Tuning a minibinder against 5-demethoxyubiquinone hydroxylase

The target was mitochondrial 5-demethoxyubiquinone hydroxylase: MQASQARSLTCLVCRTHRYAAQAIRRSPLLARHASSEARRQAMIDRIIRVDHAGEVGADRIYAGQMAILGKTSVGSVIQEMWDQEKHHRETFERLVPERRVRPTVLLPVWNIAGFVLGASTALLGKEGAMACTVAVEESIGEHYNSQIRELLEDDPEEHAELLKIIKEFRDEELEHLDKGLEHDAEQAPMYSALSNVIKAGCSAAIWLSERI

The starting design was a 63-residue minibinder: RRRFRKAMKKLIKKIKEMFKELKKKKDNDDDDDDDGNGKLSPGAVISFLADFMILIFAVVEEL

Folding the sequences together gives this model.
Amino acid sequence: MQASQARSLTCLVCRTHRYAAQAIRRSPLLARHASSEARRQAMIDRIIRVDHAGEVGADRIYAGQMAILGKTSVGSVIQEMWDQEKHHRETFERLVPERRVRPTVLLPVWNIAGFVLGASTALLGKEGAMACTVAVEESIGEHYNSQIRELLEDDPEEHAELLKIIKEFRDEELEHLDKGLEHDAEQAPMYSALSNVIKAGCSAAIWLSERI
Amino acid sequence: RRRFRKAMKKLIKKIKEMFKELKKKKDNDDDDDDDGNGKLSPGAVISFLADFMILIFAVVEEL
């Protein structure tokens, strides 16, 4: 009886699952609602995954800059911006499990890449480090703006918490951009080429983190 | 797996070459203000970052 009962329960579960799939296929309204809800969840997952990856990367960039320039006069400016990025990173590290988002598998890559980027540009001096900050913060700020538009177009009331966080962080990233410009970012040697390479890297990293 | 190891070995070689170039420029330059401020070549940093991005894509392909 126990073995027969176990086989019957297994068959019943399989049959019930098959019937539910058939009902979804036969009811276009149910399929459309399931698809719309899946699209919204995928949007939220993508936004939090990318923003978490971006804040991890930004944290590591400042860590790399501090490793080279920490004992120089600009070190206090970098530390101030890094402290704000630590708060940004901590916020998304809380949101990831809270919203049940899969973090990107590329986090170890971004940990290394961010530090390498920050340190290598800081080896060009203060102006190189600030040029890196300006390029990265501009890329992140533009991406945050596009996310804000997506969330507003979907449902501002449903996304109120996320909108508040992203708007606040976007504004703080723009403050970091302004600080970089104030500390001679545009005087970096080959500034336009350096900026364009960094922005291309940021765009590729965002694209990859949204998908992987 | 072979692409990843190949790309990593190539990048390690470039990192070593870049640090050798940086050390040679520092050793050859006396304490001149113009030379001291521009110790690393911006072209070397840009080339390194490009190669680093190539390694990152190789890592992604292995995933």

The site was a mostly helical, hydrophobic surface formed by target residues Val105 to Leu124 and Pro189 to Ile212. The starting binder lay against it with its second helix, from Leu40 to Val60. All structures and changes in binding described here were computed, and none was checked by experiment. Each trial was built on and compared with the parent sequence, meaning the best design up to that point.

Trial 1, P42I/F48Y, ranked lower. Binder Pro42 had rested against target Pro189 and Met190, and binder Phe48 against target Val116 and Ser120. The variant could not be placed reliably, so its contacts gave no way to tell whether the branched isoleucine or the added hydroxyl was responsible.

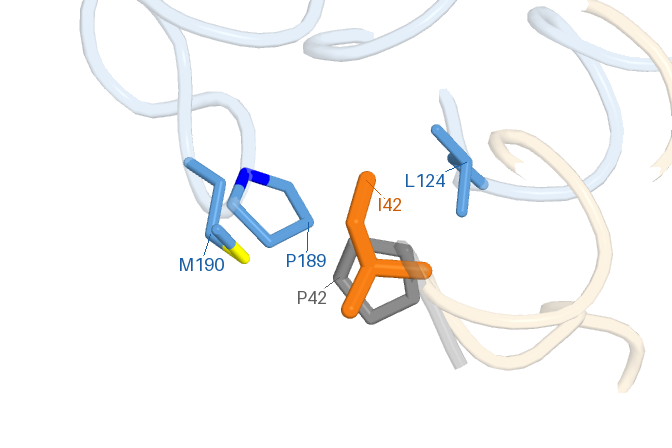
P42I near target Leu124, Pro189 and Met190, with the old side chain gray, the new one orange and target residues blue. The close-ups each come from a single predicted structure, whose polar contacts are dashed; a bond that most other predictions lack is treated as absent in the text.

Trial 2 made V60A, and predicted affinity decreased. The valine had touched target Leu106 and Leu208, while the alanine variant had no dependable binding mode. Trimming two methyl groups probably removed hydrophobic contact that this parent needed.

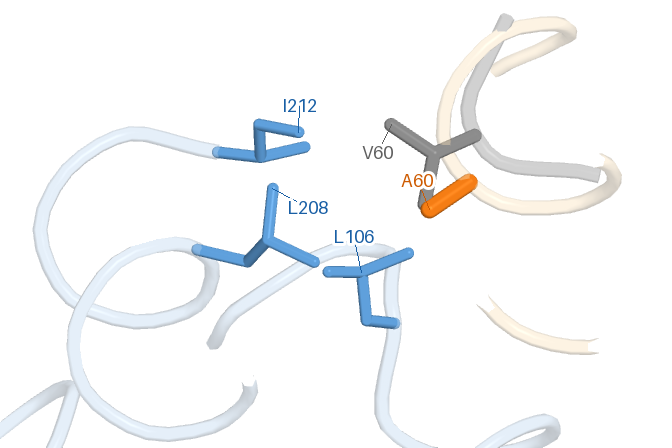
V60A beside target Leu106, Leu208 and Ile212.

In trial 3, L49F/V60W also ranked lower. Aromatic rings replaced the leucine facing target Leu117 and the valine facing target Leu106 and Leu208. Crowding was plausible, but the modeled complex was too uncertain to show it.

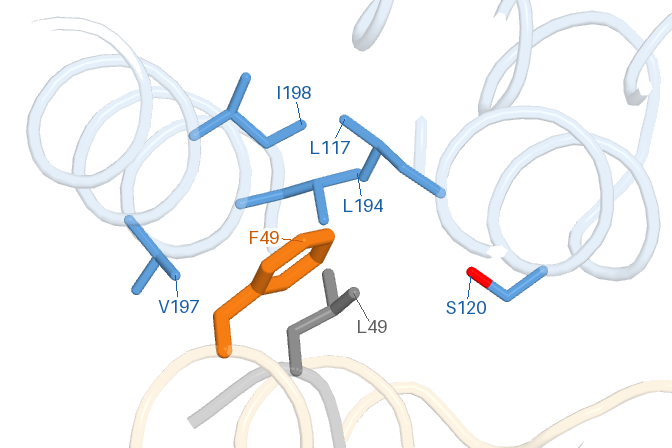
L49F among target Leu117, Ser120, Leu194, Val197 and Ile198.

Trial 4, V45I/L49Y, decreased predicted affinity. Binder Val45 had sat against target Ser120 and Leu124, one helical turn from binder Leu49. Both mutations added bulk to the contact face, which may explain why no convincing arrangement emerged.

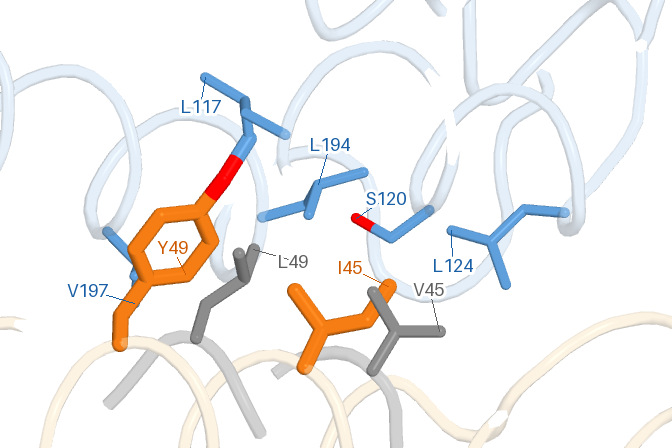
V45I/L49Y with target Leu117, Ser120, Leu124, Leu194 and Val197.

Trial 5, K39Q/M53I, ranked higher and became the parent sequence. Binder position 39 made no lasting contact before or after. Binder Met53 had only grazed target Val197 and Gly201, whereas isoleucine settled against Gly201, and binder Leu49 gained target Val197. A glycine leaves a hollow on a helix that a compact, branched side chain can fill. That made M53I the likelier contributor, although it was not tested alone.

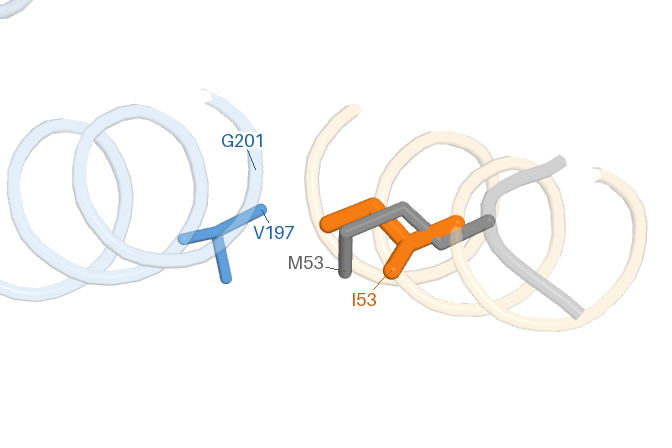
M53I opposite target Val197 and Gly201.

With P42F/V60Y in trial 6, predicted affinity decreased sharply. Large rings now occupied both ends of the binder's contact strip, where the parent met target Pro189 and Met190 and target Leu106 and Leu208. No trustworthy placement remained, and either ring could have been at fault.

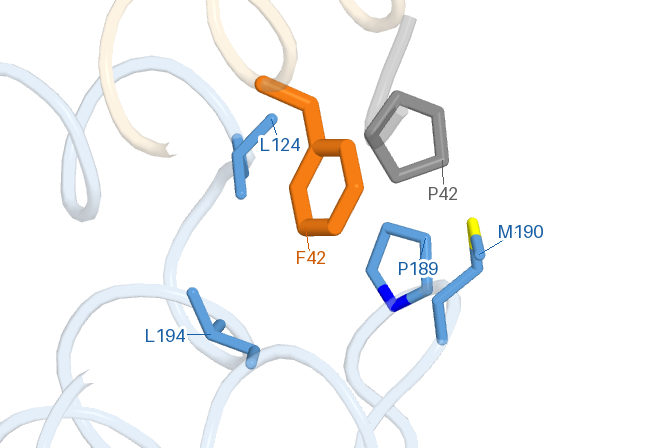
P42F near target Leu124, Pro189, Met190 and Leu194.

Trial 7 made F52L, which increased predicted affinity and was carried forward. The phenylalanine had contacted target Ala113 and Val116. Leucine kept only Ala113, but binder Val60 gained target Ile212. The smaller hydrophobic side chain may have let the helix seat better, trading a local contact for one farther along.

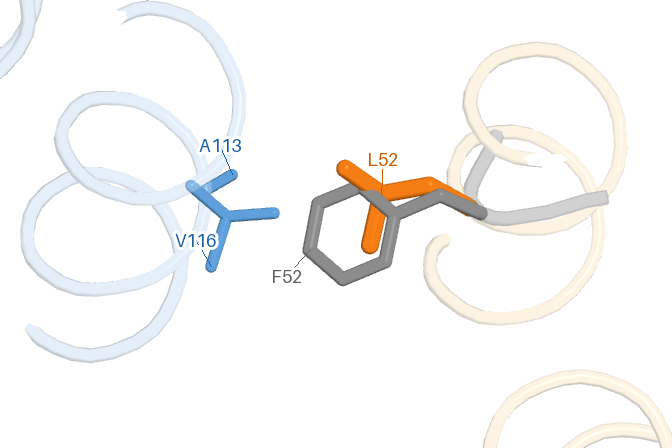
F52L facing target Ala113 and Val116.

Trial 8, P42L/F57R, ranked far lower. Binder Phe57 had covered target Ala204 and Leu208, a nonpolar patch where burying an arginine would be costly. Leucine also added bulk beside the target's Pro189 and Met190 loop. Without a reliable complex, neither explanation could be checked.

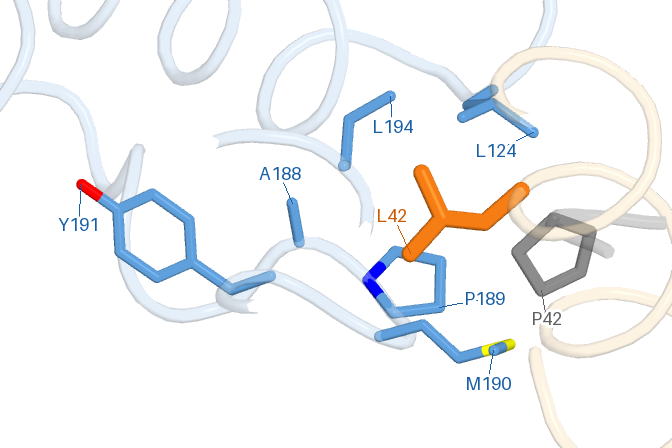
P42L overlaid on the earlier design's pose, near target Leu124, Pro189, Met190 and Tyr191.

Trial 9 tried P42D/I53Q, and predicted affinity again decreased steeply. The mutations put a charge in place of the proline by that loop, and an amide in place of the isoleucine on target Gly201. The variant found no well-defined position, perhaps because these polar groups would have to shed water with little in return.

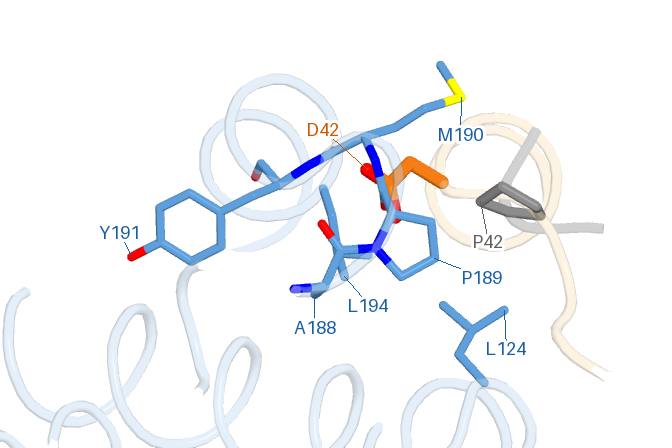
P42D overlaid on the earlier design's pose, near target Leu124, Pro189, Met190 and Leu194.

Trial 10, D31E/P42G, ranked far higher and became the parent sequence. Binder position 31 had no steady contact in either form, and Gly42 only brushed target Leu124, Pro189 and Met190. The gains appeared on the binder's first helix, where Phe4, Met8 and Leu11 met target Val105, Leu106 and Val109, respectively. Meanwhile, binder Leu52 lost its packing with target Ala113, and binder Val60 loosened from target Leu106 and Ile212. Removing the proline ring may have let the binder shift and engage its first helix more fully, although the two mutations were never separated.

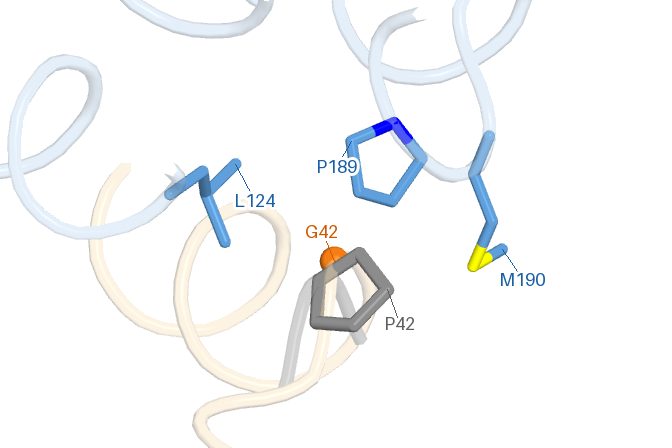
P42G beside target Leu124, Pro189 and Met190.

In trial 11, F19Y/L49F greatly decreased predicted affinity. Phe19, on the binder's first helix, had lain across target Val116, Ala119 and Ser120, while binder Leu49 bridged target Leu117 and Val197. Either spot may have been too snug for a larger residue, but the variant's contacts could not be established.

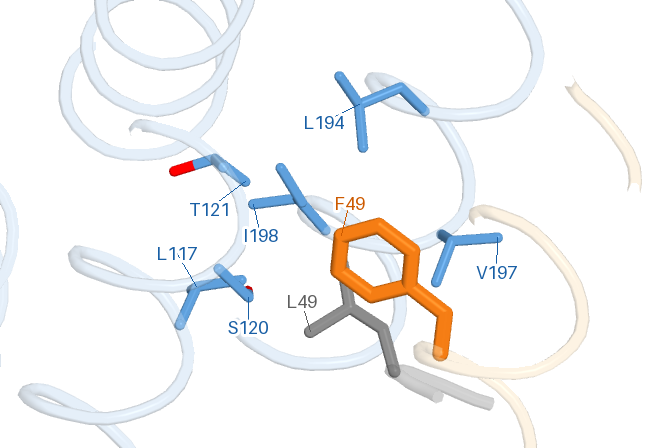
L49F among target Leu117, Ser120, Thr121, Leu194, Val197 and Ile198.

Trial 12, S41M, ranked higher and was kept in the parent sequence. Near the start of the binder's second helix, serine and methionine alike only skimmed target Leu124. Methionine is more hydrophobic and generally favors helices, but the contacts did not explain the gain.

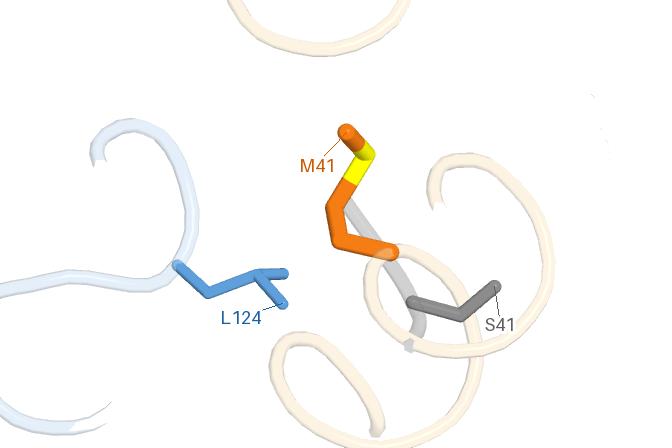
S41M next to target Leu124.

Trial 13, I12V/L49N, left predicted affinity about unchanged and was not kept. On the binder's first helix, Val12 held target Ile112 but lost Pro108. Binder Asn49 exchanged packing with target Leu117 and Val197 for a hydrogen bond to Ser120. Elsewhere on the binder, Leu52 and Val60 regained contacts while Phe4, Lys16 and Phe19 lost some. The trades apparently balanced, suggesting that a small polar residue was tolerable here when it had a partner.

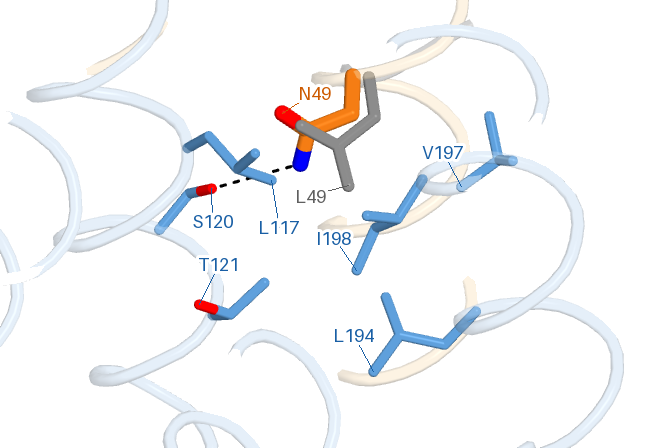
L49N with target Leu117, Ser120, Thr121, Leu194, Val197 and Ile198.

Trial 14, D27K/G43K, ranked about level, so the parent sequence stayed. Binder position 27 formed no stable contact either way. Lys43 leaned on target Met190, which the glycine had hardly reached, but binder Lys23 lost target Leu123, possibly offsetting the gain.

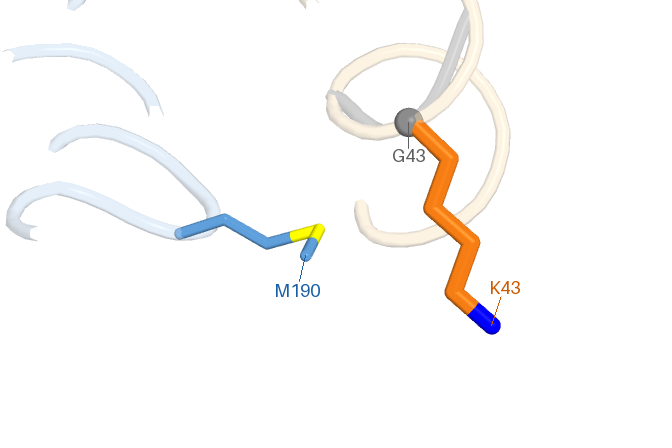
G43K beside target Met190.

Trial 15 made F19W, and predicted affinity decreased sharply. Tryptophan held none of the phenylalanine's contacts with target Val116, Ala119 and Ser120. Binder Phe4, Leu11 and Ile12 also lost target Val105, Val109 and Pro108, respectively, and gains at binder Leu52 and Val60 did not compensate. The larger ring probably failed to fit and displaced the first helix.

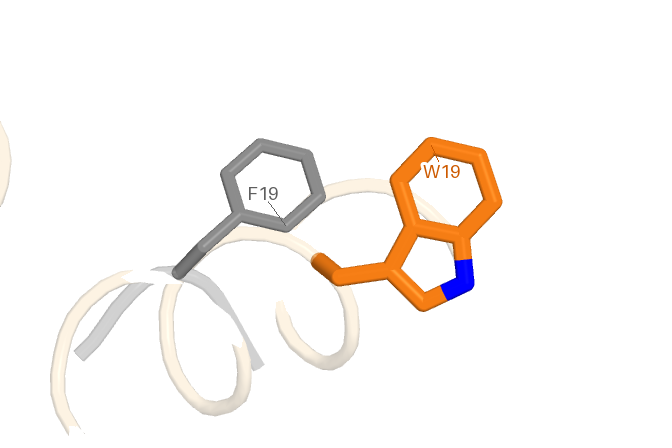
F19W with the old binder overlaid on the new pose and no target residue close enough to draw.

Trial 16, D35K, ranked about the same and was not carried forward. Neither residue at this binder loop position made steady contact with the target, which likely explained why reversing the charge mattered so little.

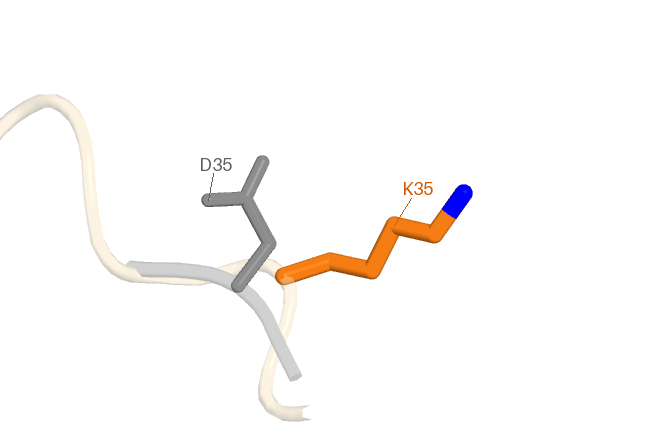
D35K, with no target residue near enough to show.

Trial 17, F19Y/V60K, ranked far lower. It added a hydroxyl to the ring facing target Val116, Ala119 and Ser120, and a charge where valine had lightly touched target Leu106, Leu208 and Ile212. No credible placement resulted. Both variants containing Tyr19 fared badly, but each carried a second mutation.

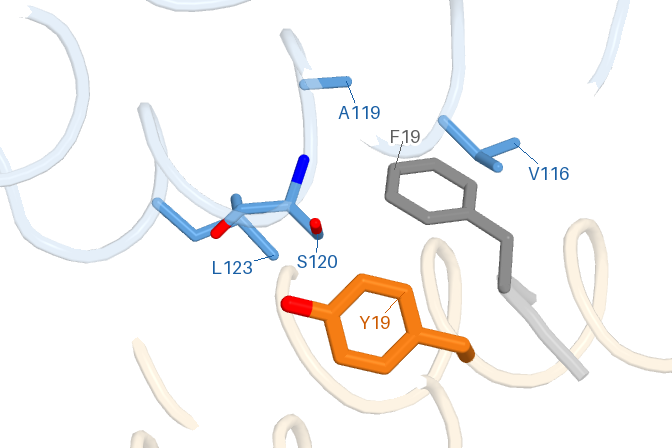
F19Y overlaid on the earlier design's pose, near target Val116, Ala119, Ser120 and Leu123.

The best design came from trial 12 and carried D31E/K39Q/S41M/P42G/F52L/M53I. It ranked far higher than the start and had a confidently modeled interface: RRRFRKAMKKLIKKIKEMFKELKKKKDNDDEDDDDGNGQLMGGAVISFLADLIILIFAVVEEL

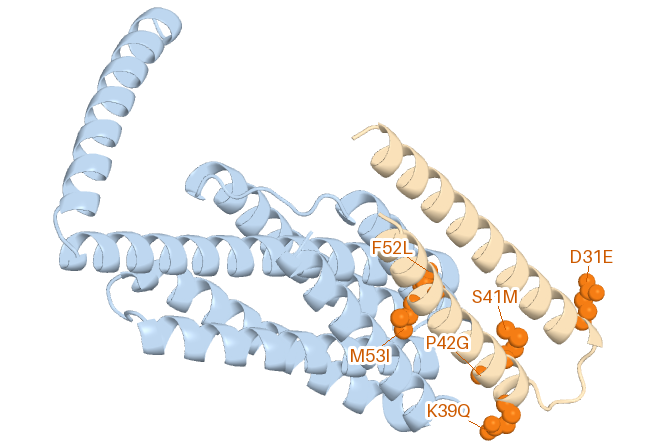
The final complex, with the target pale blue, the binder pale orange and side chains that differ from the start as orange spheres.

Overall, the predictions favored a binder that presented two hydrophobic helices. On the first, Phe4, Met8, Leu11, Ile12 and Ile15 followed the target from Val105 to Val116, and Phe19 covered target Val116, Ala119 and Ser120. Binder Leu22, Lys23 and Lys26 reached target Leu123. On the second helix, aliphatic Val45, Ile46, Leu49, Ile53 and Ile56 carried the interface together with aromatic Phe48 and Phe57.

Single mutations supported phenylalanine over tryptophan at binder position 19, methionine over serine at 41, leucine over phenylalanine at 52 and, in the starting design, valine over alanine at 60. Paired mutations pointed less directly to glycine at 42 and isoleucine at 53. With the same caveat, the predictions disfavored tyrosine at 19, bulky or acidic residues at 42, aromatics at 49 or 60, glutamine at 53, and positive charge at 57 or 60. They generally preferred nonpolar side chains sized to fit, and extra bulk on the main contact face was the thing to avoid.